Editing an antibody Fv against an anti-sigma factor antagonist

An arginine near the end of a helix marks this site, where the starting antibody meets it with a tyrosine, a serine and an aspartate. It belongs to the target, an anti-sigma factor antagonist from Bacteroidota.

Target sequence: MKYQTELKDNILYIRLEGDLIAGADTQQMIDSVDDMQEGNVLLCAVDLSNVRFMDSSGMGVLVSLLTKFRNRGGELVLIKPSDHIRKLLIVTKLNAIFTIAENDDFAAQFLKESTY

Starting Fv: VH: EVQLLESGGGLVQPGGSLRLSCAASGFTFSSYGMSWVRQAPGKGLEWVSSIRRNGDRTYYADSVKGRFTISRDNSKNTLYLQMNSLRAEDTAVYYCARNSGKGYTTNGALAVWGQGTTVTVSS VL: QAVLTQPASLSASPGASASLTCTLRSGISVRDYSIYWYQQKPGSPPQYLLRYYSDSDKQQGSGVPSRFSGSKDASANAGILLISGLQSEDEADYYCMILGLITWVFGGGTKLTVL

Backbone model:
Amino acid sequence: MKYQTELKDNILYIRLEGDLIAGADTQQMIDSVDDMQEGNVLLCAVDLSNVRFMDSSGMGVLVSLLTKFRNRGGELVLIKPSDHIRKLLIVTKLNAIFTIAENDDFAAQFLKESTY
Amino acid sequence: EVQLLESGGGLVQPGGSLRLSCAASGFTFSSYGMSWVRQAPGKGLEWVSSIRRNGDRTYYADSVKGRFTISRDNSKNTLYLQMNSLRAEDTAVYYCARNSGKGYTTNGALAVWGQGTTVTVSS
Amino acid sequence: QAVLTQPASLSASPGASASLTCTLRSGISVRDYSIYWYQQKPGSPPQYLLRYYSDSDKQQGSGVPSRFSGSKDASANAGILLISGLQSEDEADYYCMILGLITWVFGGGTKLTVL
């Protein structure tokens, strides 16, 4: 799994590629998110458009990220999960806790409306 | 002036139903998430339920899940709590509260509170 | 196990300081949470005081005097509400709260008596 991060307009974008499975690379990503939150970054968008596959451990990574932002009064949104990943979210009932955005503009609008 | 006013409390038998209302004024109601918090006589605060600004997500404490339904009517600036299958332990003052953040999240502080309405469940 | 634990009561003299604690259960860390504080006087609804996550991420409630402040004690896994220059009007119940993923949790409250 590869990832890139970009901070734009106080929104942390995390662009994922490949298979989302918990491991050393996902832990390194989570640690880098902690470092970035030192600057009062409360808003996150996780881009799943290039994620081919995700298992239960990968869903746990997404829940962990959501929890980190929500525990501070922030928010996280998912961008463009594939149909397969959307079905996984529905079956596990995680679609009840995640918001899905079709693009960056929707994600940014949603996140900015959800801050103090 | 920002105000929240609860109504609909009263005396009800176990197994009965009540519908609480919270009338909002002095702010753009449709911009804020809302919550219900209750307080039993002589006890502390207990969060009951929350709803996002457009009603697309609702959240419930385990103690009320399946029995209570939170809703809102943004055209009437009103928050509701439908309480079914009431039990003695639901006896409390019920407060409505505005979340502090604008938008779709309920993650803000409960910064504005109403005066409360009393629900008594007794046989 | 209660998620948030507050002492039931605390007494302090006018002009002194009071330090109210909100301890998180084992298995969760105060480092990861914003701690929200509320004041409630008899017969009145709660009033929001402040939120504390860190010195760079905190918020004072509207009209709340600066003698109310928040902090954390990481070694005790606790949030702290500090009230300096205590006045008789500060006698009240004080509640802490945290936000979870889908659950909001209040502490049991502390009765502050100013003698």

All structures here are predicted, and each binding outcome is computed from them rather than measured. HC and LC mark the antibody's heavy and light chains, numbered sequentially rather than by an antibody scheme. Each mutant is built on and compared with the reference, the best design so far.

Mutant 1. HC G101R replaces a CDR-H3 glycine that grazes target Thr115. The modelled interaction gets weaker. No reliable pose emerges, so it is only a guess that the loop lacks room for arginine.

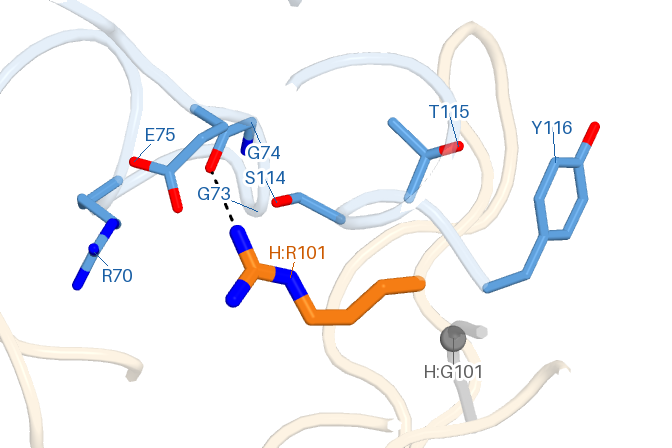
HC G101R, with the old residue gray and the new one orange, near target Arg70, Glu75 and Thr115 in blue. Throughout, dashed lines are the polar contacts of just the one model drawn; the discussion ignores those that don't recur across predictions.

Mutant 2. HC G101R+N107F repeats that edit and also replaces a CDR-H3 asparagine resting against target Gly73. Again the modelled interaction weakens, and the pose is uncertain. The phenylalanine does not rescue the arginine, but its own effect cannot be read from this pair.

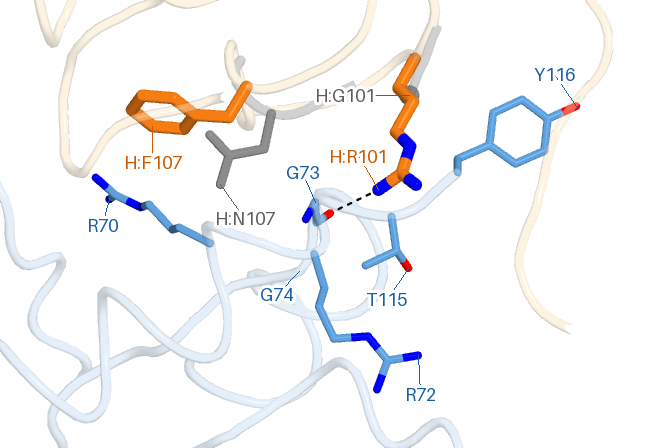
HC G101R+N107F with target Arg70, Gly73 and Thr115.

Mutant 3. LC Y33N+Y53D exchanges two tyrosines that lie against target Asn71 and Arg72, respectively. The result is a weaker modelled interaction. The new residues cannot be placed with confidence, but short polar side chains probably lose the broad packing surface of the rings.

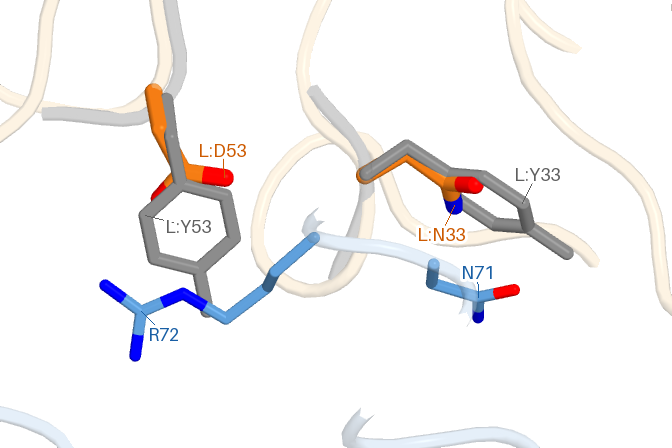
LC Y33N+Y53D laid onto the reference pose, beside target Asn71 and Arg72.

Mutant 4. HC N107F + LC G100D changes the asparagine on target Gly73 and a CDR-L3 glycine that brushes target Asn71. The modelled interaction gets stronger, and this mutant becomes the reference. HC Phe107 packs against target Arg70, while LC Asp100 still only brushes Asn71. Elsewhere, the backbone of LC Leu101 gains a hydrogen bond to Asn71, and HC Arg52 no longer sits near the like charge of Arg70. Aromatic rings pair well with arginine's flat, charged end, which may explain the gain, though neither edit is tested alone.

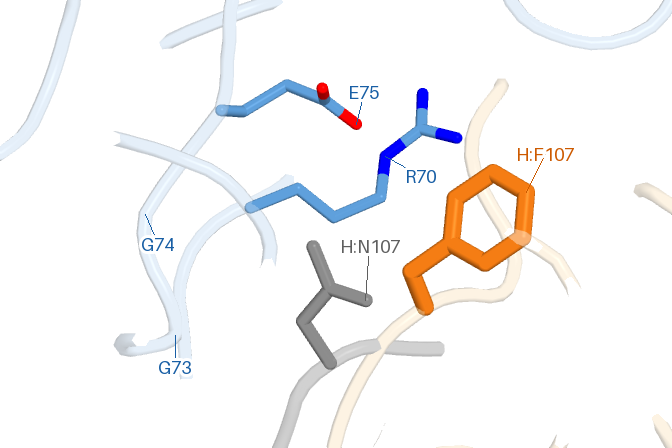
HC N107F with target Arg70, Gly73 and Glu75.

Mutant 5. LC Y33H+L101S alters the tyrosine on target Asn71 and a CDR-L3 leucine that contacts target Leu66 and Thr67 while its backbone bonds to Arg70 and Asn71. The modelled interaction becomes far weaker, with no dependable pose. Serine would leave a hydrophobic patch on the helix uncovered, but the histidine may share the blame.

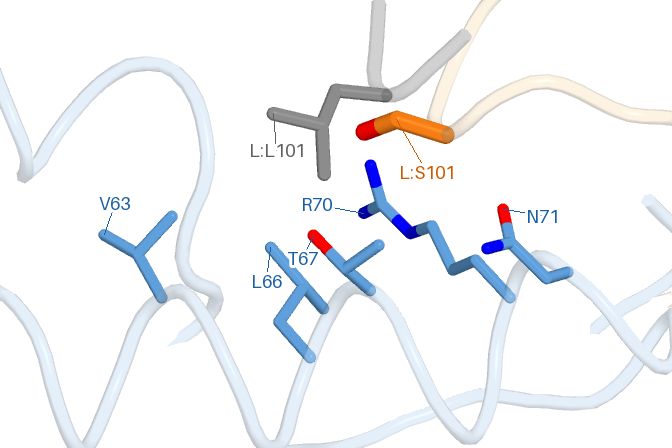
LC L101S with target Leu66, Thr67, Arg70 and Asn71.

Mutant 6. HC R52N+Y104L replaces a CDR-H2 arginine hydrogen-bonded to target Thr99 and a CDR-H3 tyrosine lying on target Phe110. This strengthens the modelled interaction, and both edits join the reference. HC Asn52 makes no lasting target contact, and HC Leu104 only skims target Ser114. The contacts do not explain the gain.

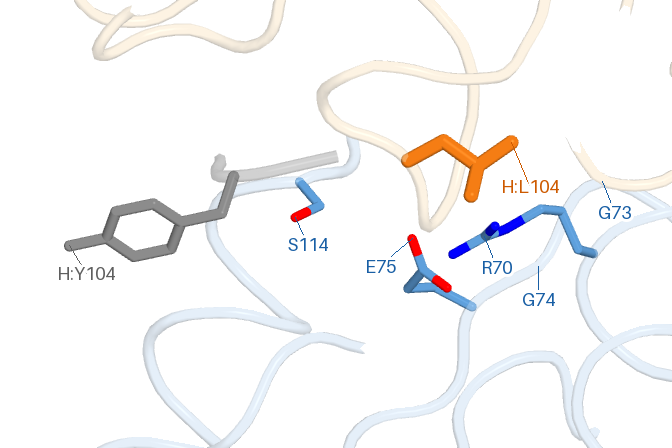
HC Y104L near target Arg70, Glu75 and Ser114, with the old binder laid onto the new pose.

Mutant 7. LC S34E changes a CDR-L1 serine that nestles against target Arg72 and hydrogen-bonds to the backbone of both Asn71 and Arg72. A much weaker modelled interaction follows. The pose is unresolved, but glutamate is probably too long for so close an approach, and its charge would face backbone oxygens.

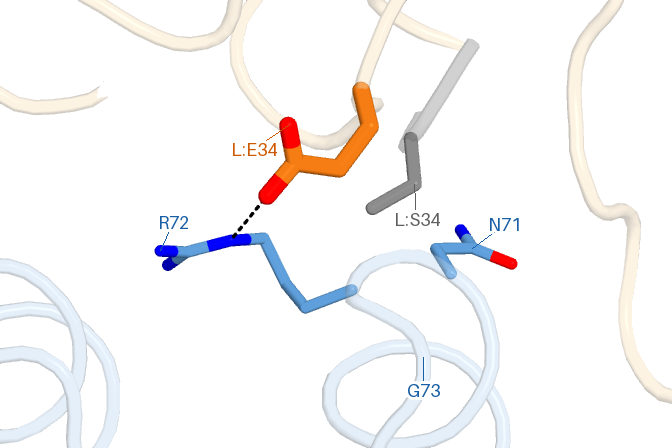
LC S34E with target Asn71, Arg72 and Gly73.

Mutant 8. HC R57L + LC L101D replaces a CDR-H2 arginine bonded to the backbone of target Asn95 and Phe98, along with the leucine on target Leu66. The modelled interaction weakens sharply, leaving no trustworthy pose. Burying aspartate against a hydrophobic surface is a plausible cost, although the two edits cannot be separated.

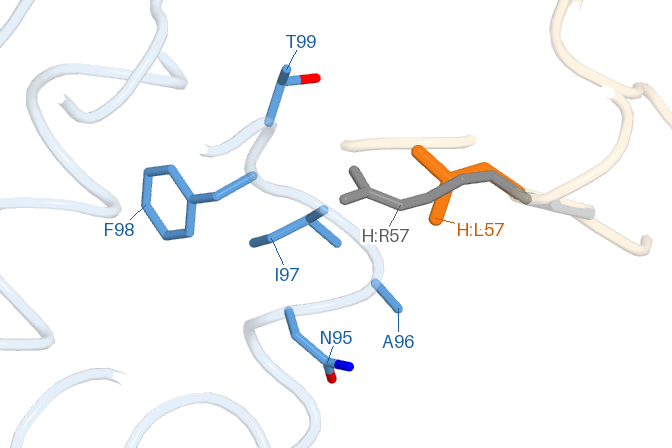
HC R57L laid onto the reference pose, beside target Asn95, Ala96 and Phe98.

Mutant 9. LC Y33F+L99K removes the hydroxyl from the tyrosine on target Asn71 and replaces a CDR-L3 leucine touching target Arg70. The modelled interaction is far weaker. Without a reliable pose, repulsion between lysine and Arg70 remains an inference, and the hydroxyl may matter too.

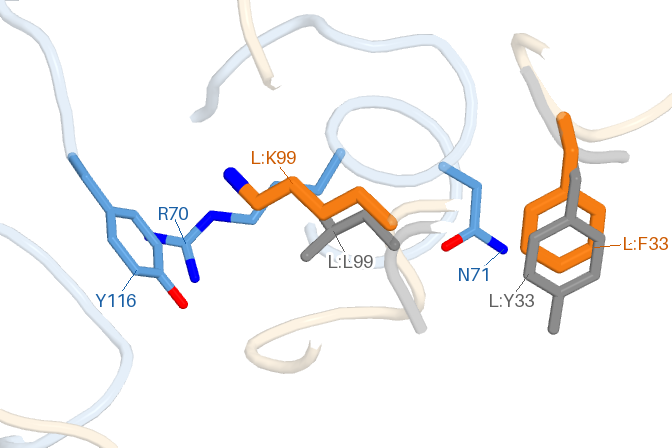
LC Y33F+L99K with target Arg70, Asn71 and Tyr116.

Mutant 10. LC L101W changes only the leucine that covers target Leu66 and bonds through its backbone to Asn71. This greatly weakens the modelled interaction, and no convincing pose is found. Tryptophan is hydrophobic but probably too bulky. Together with the serine and aspartate mutants, it suggests that this position needs both leucine's size and its nonpolar character.

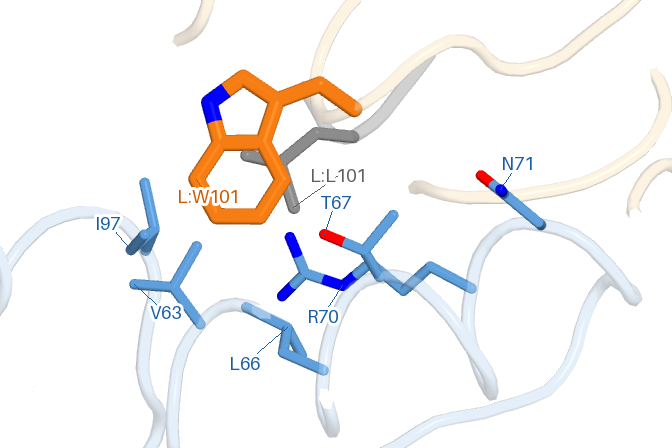
LC L101W with target Val63, Leu66, Thr67 and Ile97.

Mutant 11. HC F107I trades the ring on target Arg70 for a branched aliphatic side chain. The modelled interaction gets weaker. HC Ile107 settles against target Gly73 and Tyr116 instead. LC Tyr33 gains a hydrogen bond to target Asn71, but LC Leu99, LC Ser56 and HC Thr105 lose contacts with target Arg70, Asn40 and Ser114, respectively. Hydrophobicity alone seems insufficient here, and a flat ring probably suits Arg70 better.

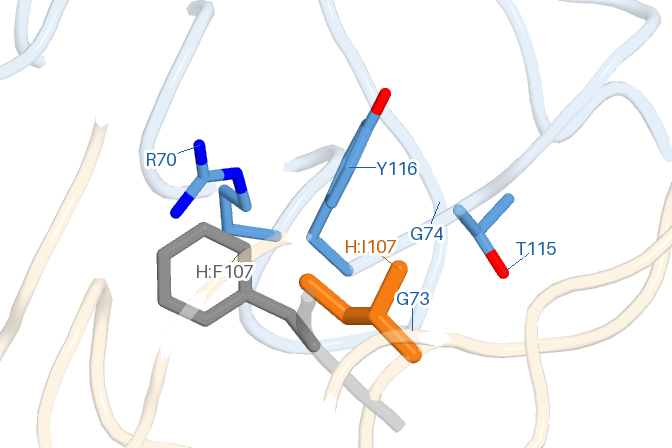
HC F107I near target Arg70, Gly73 and Tyr116, with the old binder laid onto the new pose.

Mutant 12. HC F107D + LC Y53E puts acids in place of the rings lying on target Arg70 and Arg72. The modelled interaction comes out far weaker, with no settled pose. As in mutant 3, opposite charge appears to be a poor substitute for aromatic packing, perhaps because acids are costly to strip of water.

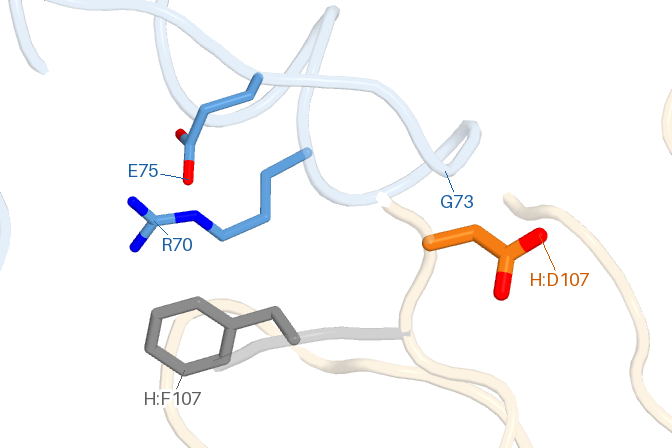
HC F107D laid onto the reference pose, beside target Arg70, Gly73 and Glu75.

Mutant 13. HC Y59F takes the hydroxyl from a CDR-H2 tyrosine that hydrogen-bonds to the backbone of target Ala96. The modelled interaction weakens. The remaining ring makes only glancing contact with target Ala96 and Ile97, so the missing bond is the likely cause.

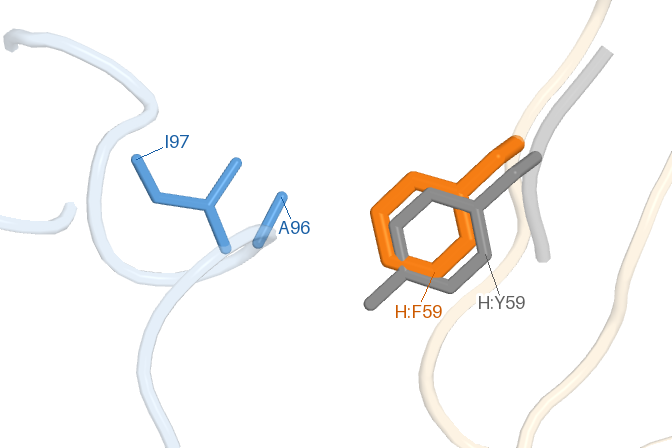
HC Y59F with target Ala96 and Ile97.

Mutant 14. HC R57N replaces the arginine that reaches the backbone of target Asn95 and Phe98. The modelled interaction is essentially unchanged, and the reference keeps its arginine. HC Asn57 has no persistent target contact, but HC Lys102 gains packing and a backbone hydrogen bond with target Glu113, and HC Thr105 meets target Phe110. These gains may offset the loss.

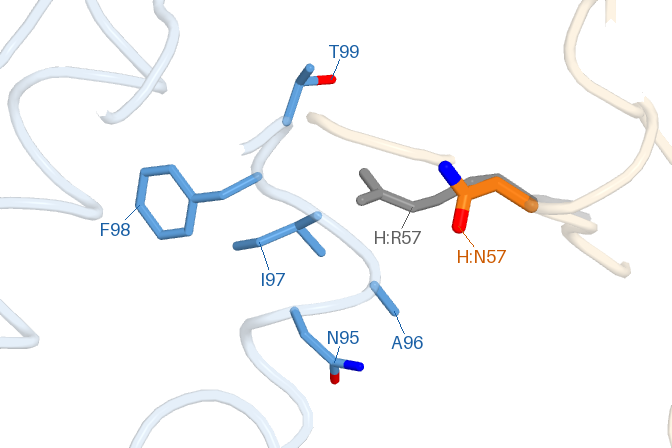
HC R57N with target Asn95, Ala96 and Phe98.

Mutant 15. HC K102R swaps a CDR-H3 lysine that lightly touches target Ser114 and Thr115. The modelled interaction grows stronger, making this the new reference. HC Arg102 only grazes target Glu113 and Ser114, while HC Thr105 gains packing against target Phe110. The benefit may come indirectly from how the loop sits, since the arginine's own contacts explain little.

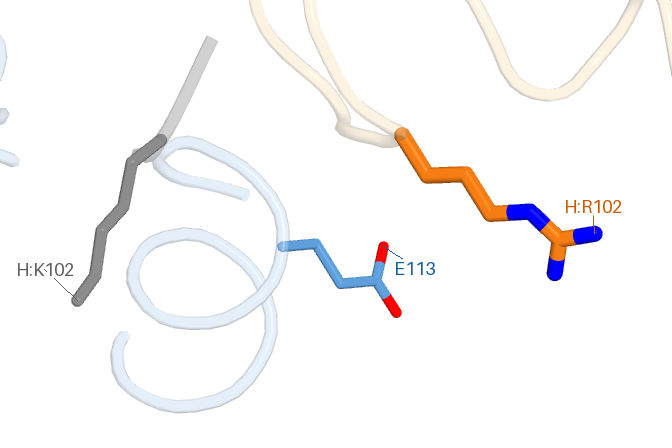
HC K102R near target Glu113, with the old binder laid onto the new pose.

Mutant 16. LC D57W replaces a CDR-L2 aspartate that touches target Leu42 and forms a salt bridge with Arg72. The modelled interaction gets weaker. LC Trp57 lies against Arg72, and the pose shifts. LC Asp32 gains a salt bridge with target Lys68 and HC Leu104 a backbone bond with target Glu113, but HC Arg57 lets go of target Asn95, Ala96 and Phe98. The original salt bridge probably helps to position the whole Fv.

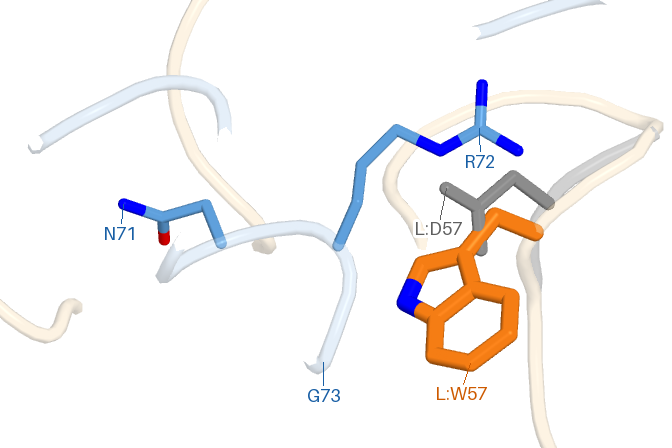
LC D57W near target Asn71, Arg72 and Gly73, with the old binder laid onto the new pose.

The best design is mutant 15, which carries HC R52N+K102R+Y104L+N107F and LC G100D. Its modelled interaction is far stronger than that of the starting Fv, and its interface is predicted with confidence.

Final Fv: VH: EVQLLESGGGLVQPGGSLRLSCAASGFTFSSYGMSWVRQAPGKGLEWVSSINRNGDRTYYADSVKGRFTISRDNSKNTLYLQMNSLRAEDTAVYYCARNSGRGLTTFGALAVWGQGTTVTVSS VL: QAVLTQPASLSASPGASASLTCTLRSGISVRDYSIYWYQQKPGSPPQYLLRYYSDSDKQQGSGVPSRFSGSKDASANAGILLISGLQSEDEADYYCMILDLITWVFGGGTKLTVL

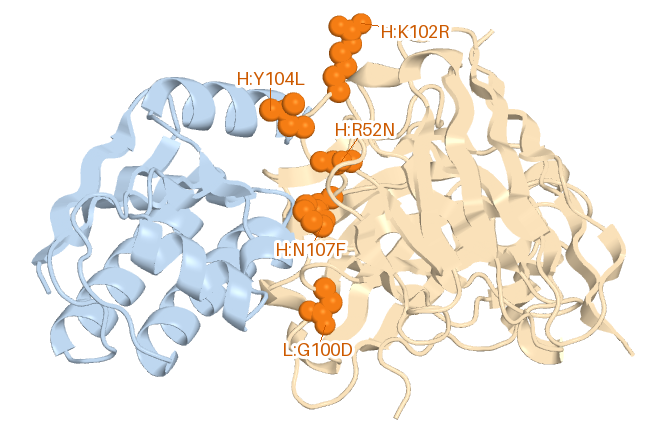
The final complex, with the target pale blue, the binder pale orange and the side chains that differ from the start as orange spheres.

The predictions favor a binder that closely surrounds target Arg70, Asn71 and Arg72. Arg70 is best met by an aromatic ring at HC 107, alongside leucine at LC 99. Asn71 and Arg72 take tyrosines at LC 33 and 53, a small serine at LC 34 and a salt-bridging aspartate at LC 57, though the evidence for LC 33, 53 and 99 comes only from paired edits. Nearby, target Leu66 suits a medium-sized hydrophobic residue at LC 101, and the backbone of target Ala96 suits a tyrosine hydroxyl at HC 59. Arginine is preferred to lysine at HC 102, HC Asn52 and Leu104 are favored as a pair, and HC 57 tolerates asparagine.

The predictions argue against putting larger side chains at HC 101, LC 34 or LC 101, and against trading packed rings for acids simply because the target offers arginines.